# A nanobody against a phage protein: questions across three binding loops

The target is a phage protein; the sequence may be one domain of it.

Target: MDQKQTAMRNKQRERQQRGDDFQAEIRRSWREIPNVWRMRIADGAGATRPGDEIVLTPEVNILAEMKRTESRRFSLDYMRPNQILGLRDFDQIIDRNLGLVFISFLNDSKGLDEAYAFRLITALIHMKKRNVNHIKLEEFQNQTVPCVLLPRLTYHEPSYDLSGVLTCYKSL

Starting binder, a nanobody, numbered sequentially along the chain: QVQLVESGGGLVQPGGRLRLSCAASGFTSPILWMQWYRQSPGTERELVAAISSSGRNIDYGDSVKGRFTISRDNAKTTVYLEMNSLKPEDTATYYCSALDYLGQYWGRGTQVTVSS

Predicted structure:
């Protein structure tokens, strides 16, 4: 094992921790919203899971997948096949079911810290029309793709204001 | 018409190796992922390996990690599964699968049998 292989493992570990952090931040954020029932979907041996968390509210049911990147793009390469199919299939059962991706763009060296929620089905249509497998940060910022901004909350522990998901879900 | 055609299955002794191939054709939208699944009678179909369209993301089932290698050609029309250090537990029908924007597609499967 040479130094290059060790450096690659350390980078992979750091990316895993950053993704775990975002999941925890989103889970914490739901605590501030009343009338929410939620269940974390655990990895099972030999079983594929459709997403990270199921969230039931009076307005909408959500199957949520959380991703964090240092890049200025959301890429479908971040999504495993079971996650793509899971979110899409959940979304297609009834109108109140939404397969949502929560994406964090976090790059401390570039001063980047923005997060959005978007509906996977809508994003797939957007990317298919443009024959690409990614969505640029600018498209979230200017709403070229339907999405909801998740403002960072700055007291005690890191979290987000998720109220926009519940007030704006119909436009996704 | 979408087609996924597997080849390379067969009978091999424990500790042996095989190379499976899957040729994809007829897709009208970009393929996002190519995958190998396997299923033995009486069990659920399980993921063996997956490779993204860019080749940058590769995933393996826990039971095959370190022994199997997934790869694809430059044109992304053929995916391979190199299977080394085969065990009787690897005996199954192996299915190629592709995910595009429209859905998930399956090949007919190829039998791999690992027996003394």
């Amino acid at each position: 094992m040479d130094q290059k292989q060790t450096a690659m493992r350390n980078k992979q570990r750091e990316r895993q921790q950053r993704g775990d952090d975002f999941q925890a931040e989103i889970r914490r954020s739901w605590r501030e919203i009343p009338n929410v029932w939620r269940m974390r979907i655990a990895d099972g041996a030999g079983a594929t899971r459709p997403g990270d968390e199921i969230v039931l509210t009076p307005e909408v049911n959500i199957l949520a997948e959380m991703k964090r990147t240092e890049s200025r793009r959301f890429s479908l390469d971040y999504m495993r096949p079971n996650q793509i199919l899971g979110l899409r299939d959940f979304d297609q059962i009834i109108d109140r079911n939404l397969g949502l991706v929560f994406i964090s763009f976090l790059n401390d060296s570039k001063g980047l810290d923005e997060a959005y929620a978007f509906r996977l089905i809508t994003a797939l249509i957007h990317m298919k029309k443009r024959n690409v497998n990614h969505i640029k940060l600018e498209e979230f910022q200017n709403q070229t793709v339907p999405c909801v901004l998740l403002p960072r909350l700055t007291y005690h522990e890191p979290s987000y204001d998720l109220s926009g998901v519940l007030t704006c879900y119909k436009s996704l | 018409q979408v087609q996924l055609v597997e080849s390379g299955g067969g009978l091999v002794q424990p500790g042996g190796r095989l190379r499976l191939s899957c040729a994809a054709s007829g897709f009208t939208s970009p393929i996002l992922w190519m995958q190998w699944y396997r299923q033995s009678p009486g069990t659920e179909r399980e993921l063996v390996a997956a490779i993204s369209s860019s080749g940058r993301n590769i995933d393996y089932g826990d039971s095959v990690k370190g022994r199997f290698t997934i790869s694809r050609d430059n044109a992304k029309t053929t995916v391979y599964l190199e299977m080394n250090s085969l065990k009787p537990e690897d005996t199954a029908t192996y299915y190629c699968s592709a995910l595009d924007y429209l859905g998930q597609y399956w090949g007919r499967g190829t039998q791999v049998t690992v027996s003394s």

Every pose and every outcome below is computed from predicted structures judged at the binding interface; nothing here is measured in a laboratory.

## CDR3 and CDR2

Q: In CDR3, Y101I and Q104Y are made together. Do they make this nanobody a weaker predicted binder of the target?

A: Yes, weaker by prediction, so the starting design remains the best so far. Neither the old nor the new residues have a trustworthy modelled pose, so no contact explains the result. Chemically, Y101I gives up a ring and a hydroxyl, while Q104Y adds both.

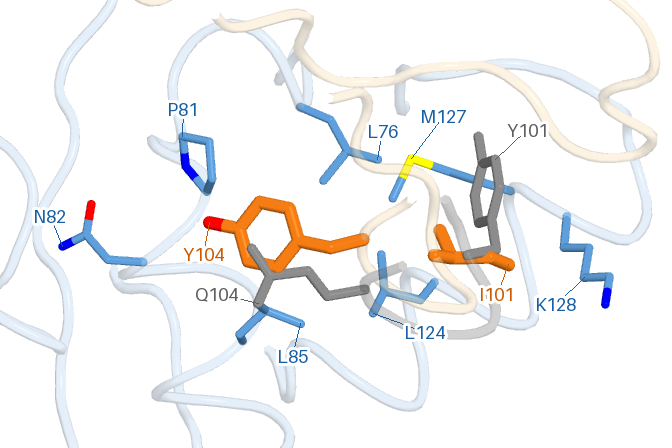
Close-up of Y101I and Q104Y (old side chains gray, new ones orange), with target residues including L124, M127 and K128 in blue. Only one of the repeated predictions is pictured each time, with dashes for its possible hydrogen bonds; only those that persist from model to model count as bonds in the text.

Q: The next step pairs N57S in CDR2 with Y101R in CDR3. How does this variant stack up against the best design so far on predicted binding?

A: Roughly level, and the starting design is kept. N57S shortens a polar side chain; Y101R swaps an aromatic one for a positive charge. The model still places neither residue reliably, so the contacts cannot say whether the two effects are small or cancel.

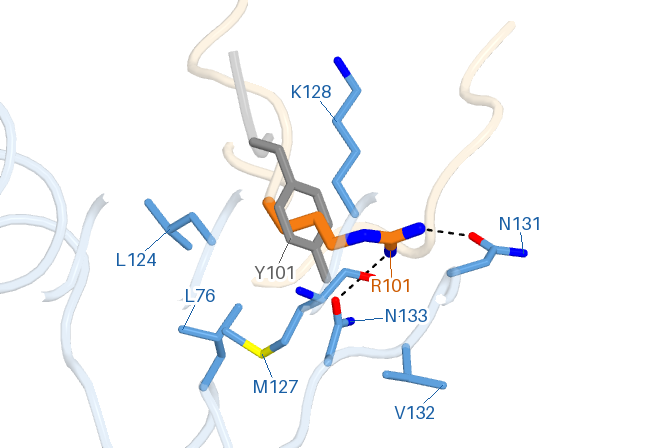
Close-up of Y101R, with target residues including L124, M127, K128 and V132.

Q: N57H in CDR2 is combined with L102I in CDR3. What do these changes do to the predicted strength of the complex?

A: Nothing notable, and they are not carried forward. L102I is a mild change, one branched nonpolar side chain for another, while N57H brings in a larger polar ring. With no dependable pose before or after, the reason stays open.

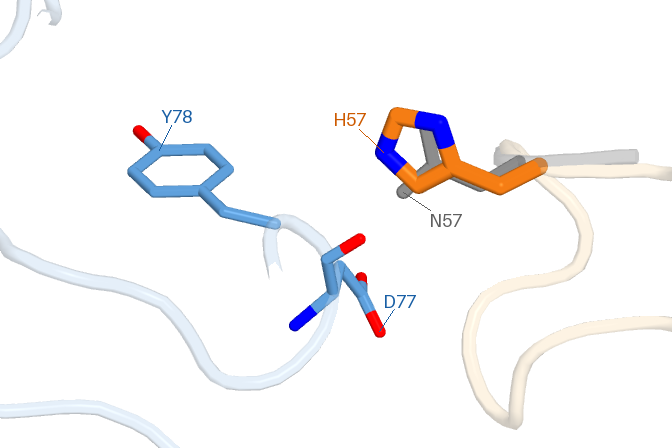
Close-up of N57H, with target residues D77 and Y78.

Q: L102F and Q104E both fall in CDR3. Do they give this binder better predicted affinity for the target than the best design so far has?

A: No, about equal affinity is predicted, and the start stays in place. One change adds an aromatic ring, the other a negative charge. Whether either reaches a partner on the target cannot be told, because the modelled placement remains uncertain.

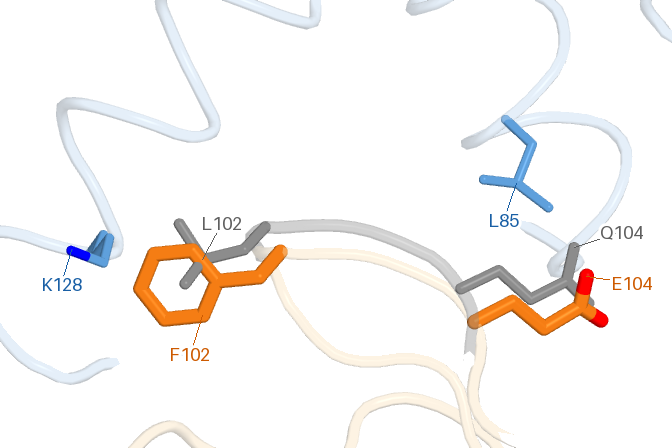
Close-up of L102F and Q104E, with target residues L85 and K128.

## CDR1 and CDR2

Q: Q35Y in CDR1 is made with S53Y in CDR2. What is the likely effect on binding?

A: Likely a loss in predicted binding, so both changes are dropped. Each puts a bulky aromatic ring where a smaller polar side chain was. Size may be the trouble, but without a reliable pose that is only a guess, and the pair cannot be separated.

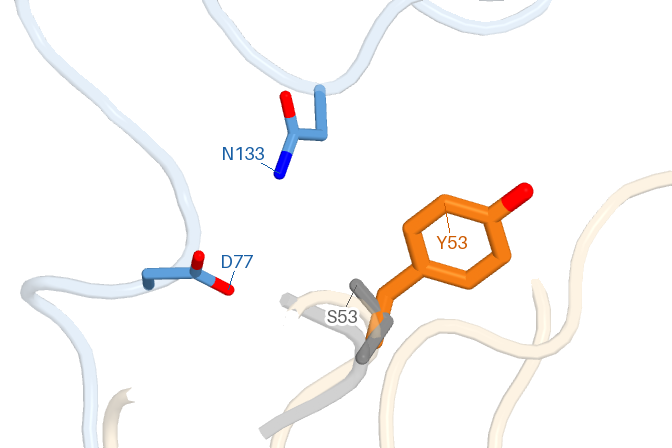
Close-up of S53Y, with target residues D77 and N133.

Q: S52K and S53R put two positive charges side by side in CDR2. Would this variant be expected to bind the target less well than the best design so far?

A: Yes, less well by prediction, and the serines stay. Two small polar residues become long, charged ones. The model settles on no clear contacts for either version, so crowding and charge are both possible reasons.

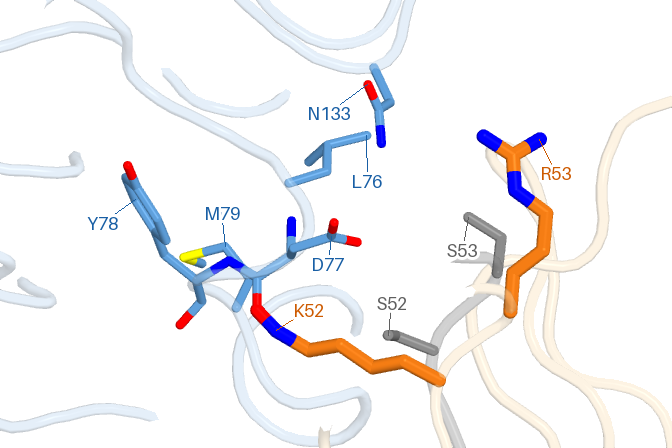
Close-up of S52K and S53R, with target residues including D77, Y78 and N133.

## CDR3 beside CDR2 and CDR1

Q: R56G in CDR2 is paired with Y101L in CDR3. Do these changes make this nanobody a weaker predicted binder?

A: No, a stronger one by prediction, and this variant becomes the best design so far. A usable pose now appears. L101 lies against the target's M127 and K128, while G56 makes no lasting contact. Nonpolar L101 probably suits M127 and the carbon chain of K128, but the two changes arrive together, so the gain cannot be assigned to either.

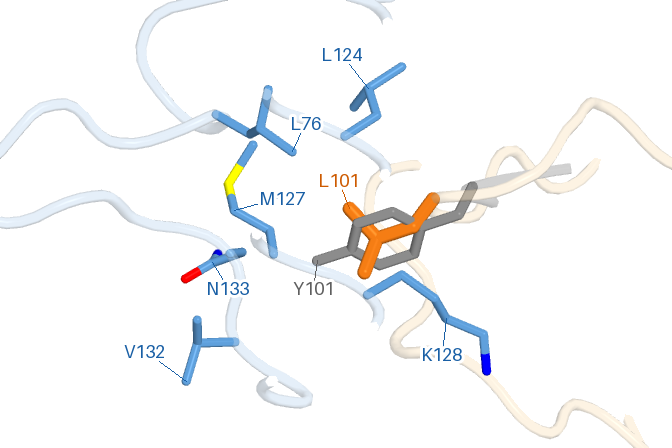
Close-up of Y101L, with target residues including M127, K128 and V132.

Q: From that design, P30I in CDR1 joins L101Y and L102F in CDR3, returning position 101 to tyrosine. How does the variant stack up against the best design so far on predicted binding?

A: Far ahead of it, and all three changes are carried forward. P30 touches the target's N131; I30 also reaches V132, and its backbone hydrogen-bonds to N131. L101 covers M127 and K128; Y101 keeps both, adds L124 and hydrogen-bonds through its side chain to the backbone of V132. L102 rests on K128; F102 still does, and its backbone now hydrogen-bonds to R88. Elsewhere, the binder's S53 gains a hydrogen bond to N133 and S54 one to D77. A tyrosine can offer nonpolar surface and a polar group at once, which may be part of the gain.

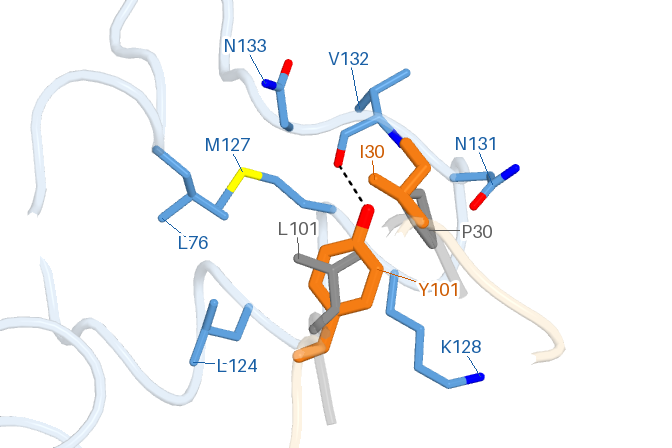
Close-up of L101Y and P30I, with target residues including L124, M127, K128, N131 and V132.

## Across the three loops

Q: L99Y and Y101W both alter CDR3. What do they do to the predicted strength of the complex?

A: They weaken it greatly, and neither is kept. Before the changes, L99 sits against the target's P81, I84 and L85, while Y101 covers L124, M127 and K128 and bonds to the backbone of V132. Afterwards the model offers no firm placement for either. The larger rings may fit poorly, though the pair hides which one matters more.

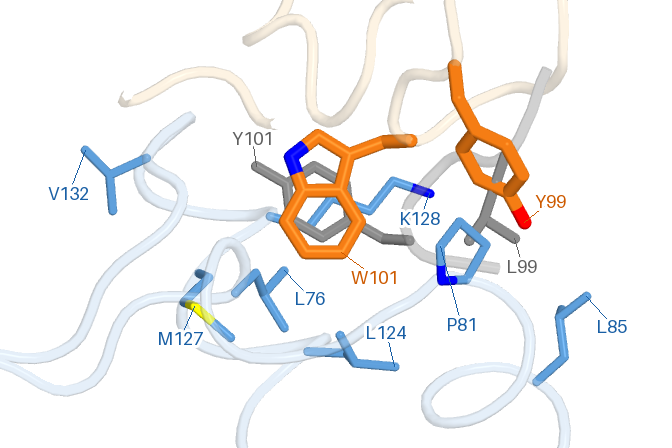
Close-up of Y101W and L99Y, with target residues including P81, L85, L124 and V132.

Q: One change per loop comes next: W33L in CDR1, D59V in CDR2 and Y101F in CDR3. Do they give better predicted affinity than the best design so far has?

A: No, much poorer affinity is predicted, and the three are set aside. W33 lies over the target's M79, R80 and P81 and hydrogen-bonds to the backbone of M79; D59 forms a salt bridge with R80; Y101 hydrogen-bonds to the backbone of V132. Each replacement lacks the polar or charged group used there, a likely reason that the pose is lost. The shares of blame cannot be divided.

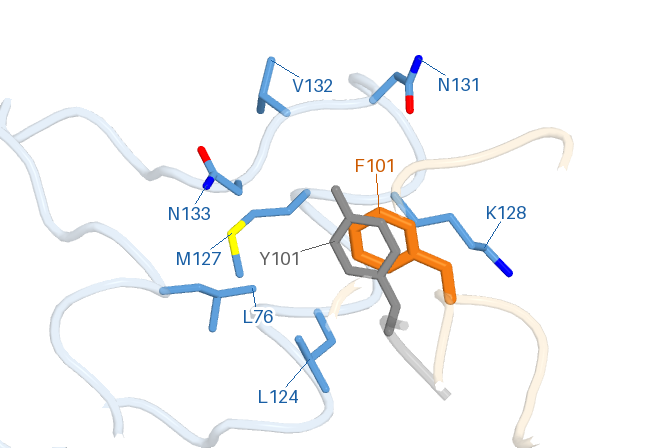
Close-up of Y101F, with target residues including L124, M127, K128 and V132.

Q: This step adds three positive charges: S54R in CDR2, with L99R and Y101K in CDR3. What is the likely effect?

A: Likely a large loss in predicted binding, so the best design so far is unchanged. S54 has been hydrogen-bonding to the target's D77, L99 sitting in a nonpolar patch of P81, I84 and L85, and Y101 reaching L124, M127, K128 and V132. None of the new residues has a dependable position. A charge at 99 probably suits that nonpolar patch badly, but the trio is tested only as a whole.

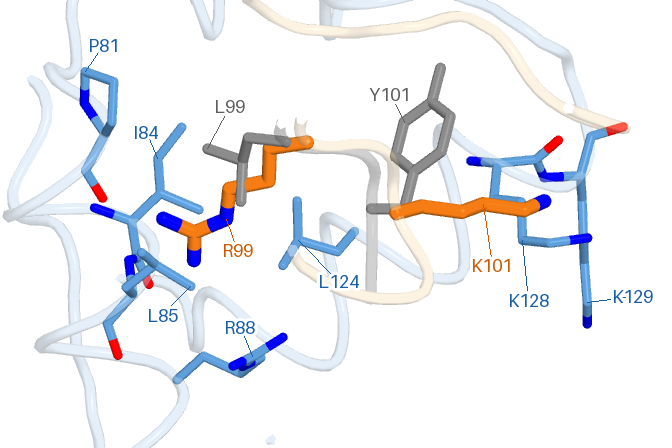
Close-up of Y101K and L99R, the variant laid onto the earlier design's pose, with target residues including P81, I84, L85 and K128.

Q: L32I in CDR1 is made with S52R and S53R in CDR2. Would this variant be expected to bind less well than the best design so far?

A: Yes, far less well by prediction, and none of the changes is retained. L32 touches the target's L76, S52 lies beside D77, and S53 hydrogen-bonds to N133. All three contacts disappear from any reliable pose. Arginine is much larger than serine, so crowding is a plausible cause, although L32I may contribute.

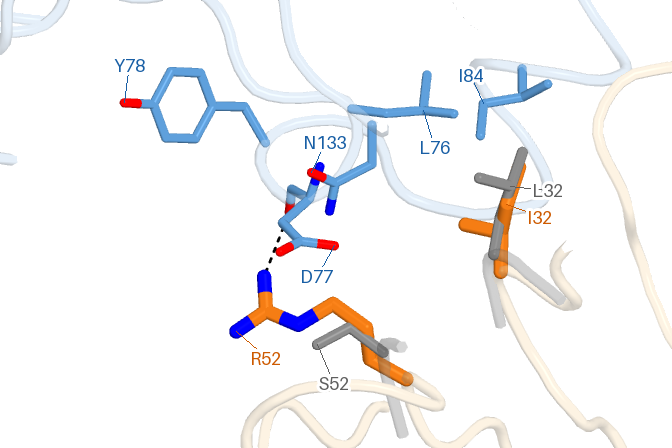
Close-up of S52R and L32I, with target residues including L76, D77 and N133.

## CDR3 and its flanks

Q: S53N in CDR2 accompanies F102Y and G103D in CDR3. Do they make this nanobody a weaker predicted binder?

A: No, predicted binding is about unchanged, and the earlier residues stay. N53 loses the hydrogen bond that S53 makes to the target's N133. Y102 keeps its backbone bond to R88 and its contact with K128, and spreads onto I121, L124 and I125. D103 forms a salt bridge with K128, where G103 only grazes R88. The binder's unchanged D100 also gains a salt bridge with K128, and Y101 gains contact with L76 and V132. Gains and losses may offset each other.

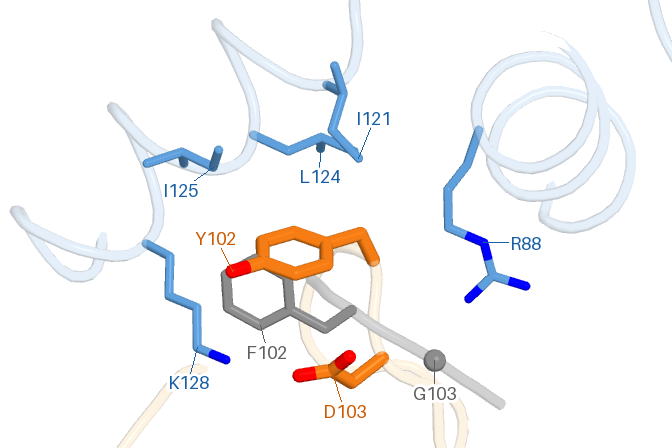
Close-up of F102Y and G103D, with target residues R88, I121, L124, I125 and K128.

Q: Q35L in CDR1 is tried with Q104W in CDR3. How does the variant stack up against the best design so far on predicted binding?

A: Roughly level, so both glutamines remain. Residue 35 touches the target's P81 before and after, and residue 104 likewise touches L85. Nearby, Y101 gives up L124 for L76, while F102 adds L124 and I125. With the direct contacts preserved, a similar result is unsurprising.

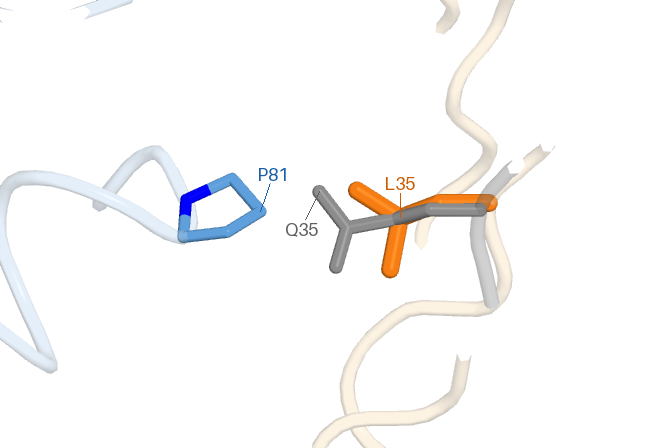
Close-up of Q35L, with target residue P81.

Q: S29Y in CDR1 joins L99W and Q104L in CDR3. What do these changes do to the predicted strength of the complex?

A: They weaken it, and the best design so far stands. Y29 now rests on the target's K128, where S29 only skims N131. But W99 keeps I84 and L85 while losing P81, and L104 loses most of the contact that Q104 has with L85. L32 gains N133, F102 gains L124, and Y101 trades L124 for V132. The poorer cover around P81 and L85 may outweigh the additions.

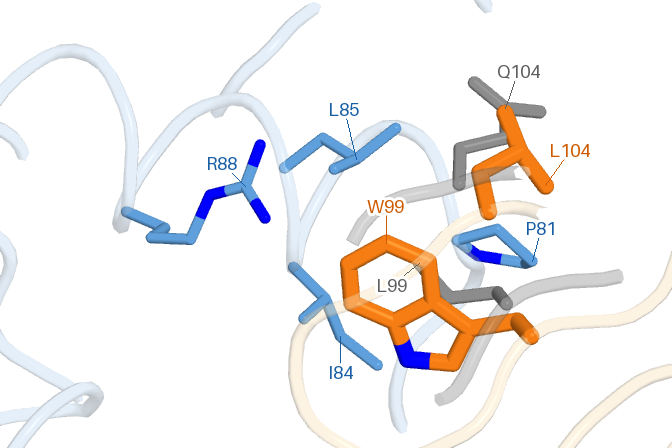
Close-up of L99W and Q104L, with target residues P81, I84, L85 and R88.

Q: G103E and Q104E place two negative charges next to each other in CDR3. Do they give better predicted affinity than the best design so far has?

A: Yes, better affinity is predicted, and both changes are carried forward. Their own contacts hardly move: residue 103 still just brushes the target's R88, and residue 104 still touches L85. Y101 adds L76, and F102 adds L124 and I125. Negative charge near basic R88 may help, but the listed contacts do not settle it, nor do they separate the two changes.

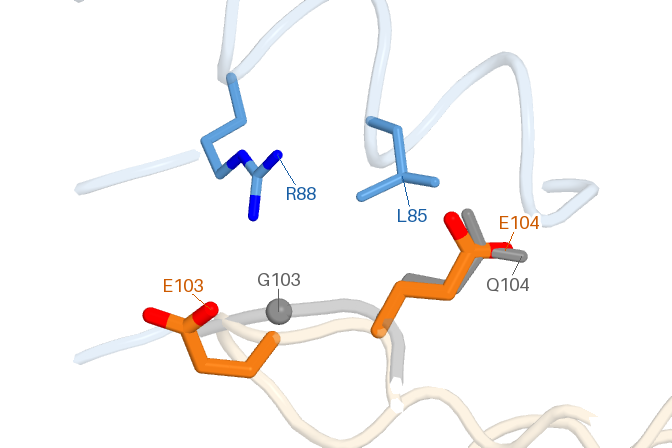
Close-up of Q104E and G103E, with target residues L85 and R88.

## What this target wants from a binder

The overall best design by prediction, far ahead of the start, carries P30I, R56G, L102F, G103E and Q104E: QVQLVESGGGLVQPGGRLRLSCAASGFTSIILWMQWYRQSPGTERELVAAISSSGGNIDYGDSVKGRFTISRDNAKTTVYLEMNSLKPEDTATYYCSALDYFEEYWGRGTQVTVSS

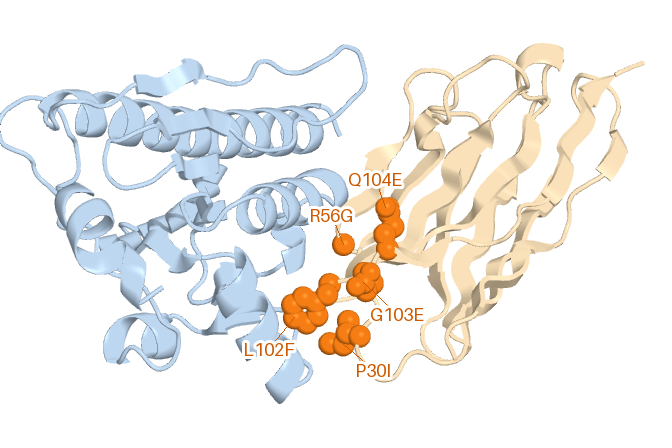
The whole final complex, target pale blue and binder pale orange, with the side chains that differ from the start shown as orange spheres.

The predictions favor a CDR3 that presents nonpolar surface with polar groups in the right places. At 101, tyrosine serves best in the settled pose, touching L76, L124, M127, K128 and V132 and bonding to the backbone of V132. Tryptophan, phenylalanine and lysine all appear in variants that fall far behind, though never alone. At 102, an aromatic residue suits L124, I125 and K128; tyrosine holds level there in mixed company. At 99, leucine fits P81, I84 and L85, and the variants with tyrosine, arginine or tryptophan all lose ground. Acidic residues at 103 and 104 look favorable as a pair.

In CDR1, I30 meets N131 and V132, L32 meets L76, and W33 combines broad contact with a hydrogen bond to the backbone of M79. Position 35 seems tolerant of glutamine or leucine against P81.

In CDR2, small polar serines at 52 to 54 suit D77 and N133, and D59 pairs its charge with R80. N57 bonds to the backbone of D77, but its replacements are tried only before a reliable pose exists, so its importance is untested.

What to avoid, as far as the predictions show, is bulk or positive charge at the CDR2 serines, charge at 99, and the loss of polar groups at 33, 59 and 101. Most of these warnings come from combined changes, so each is a lead to test singly.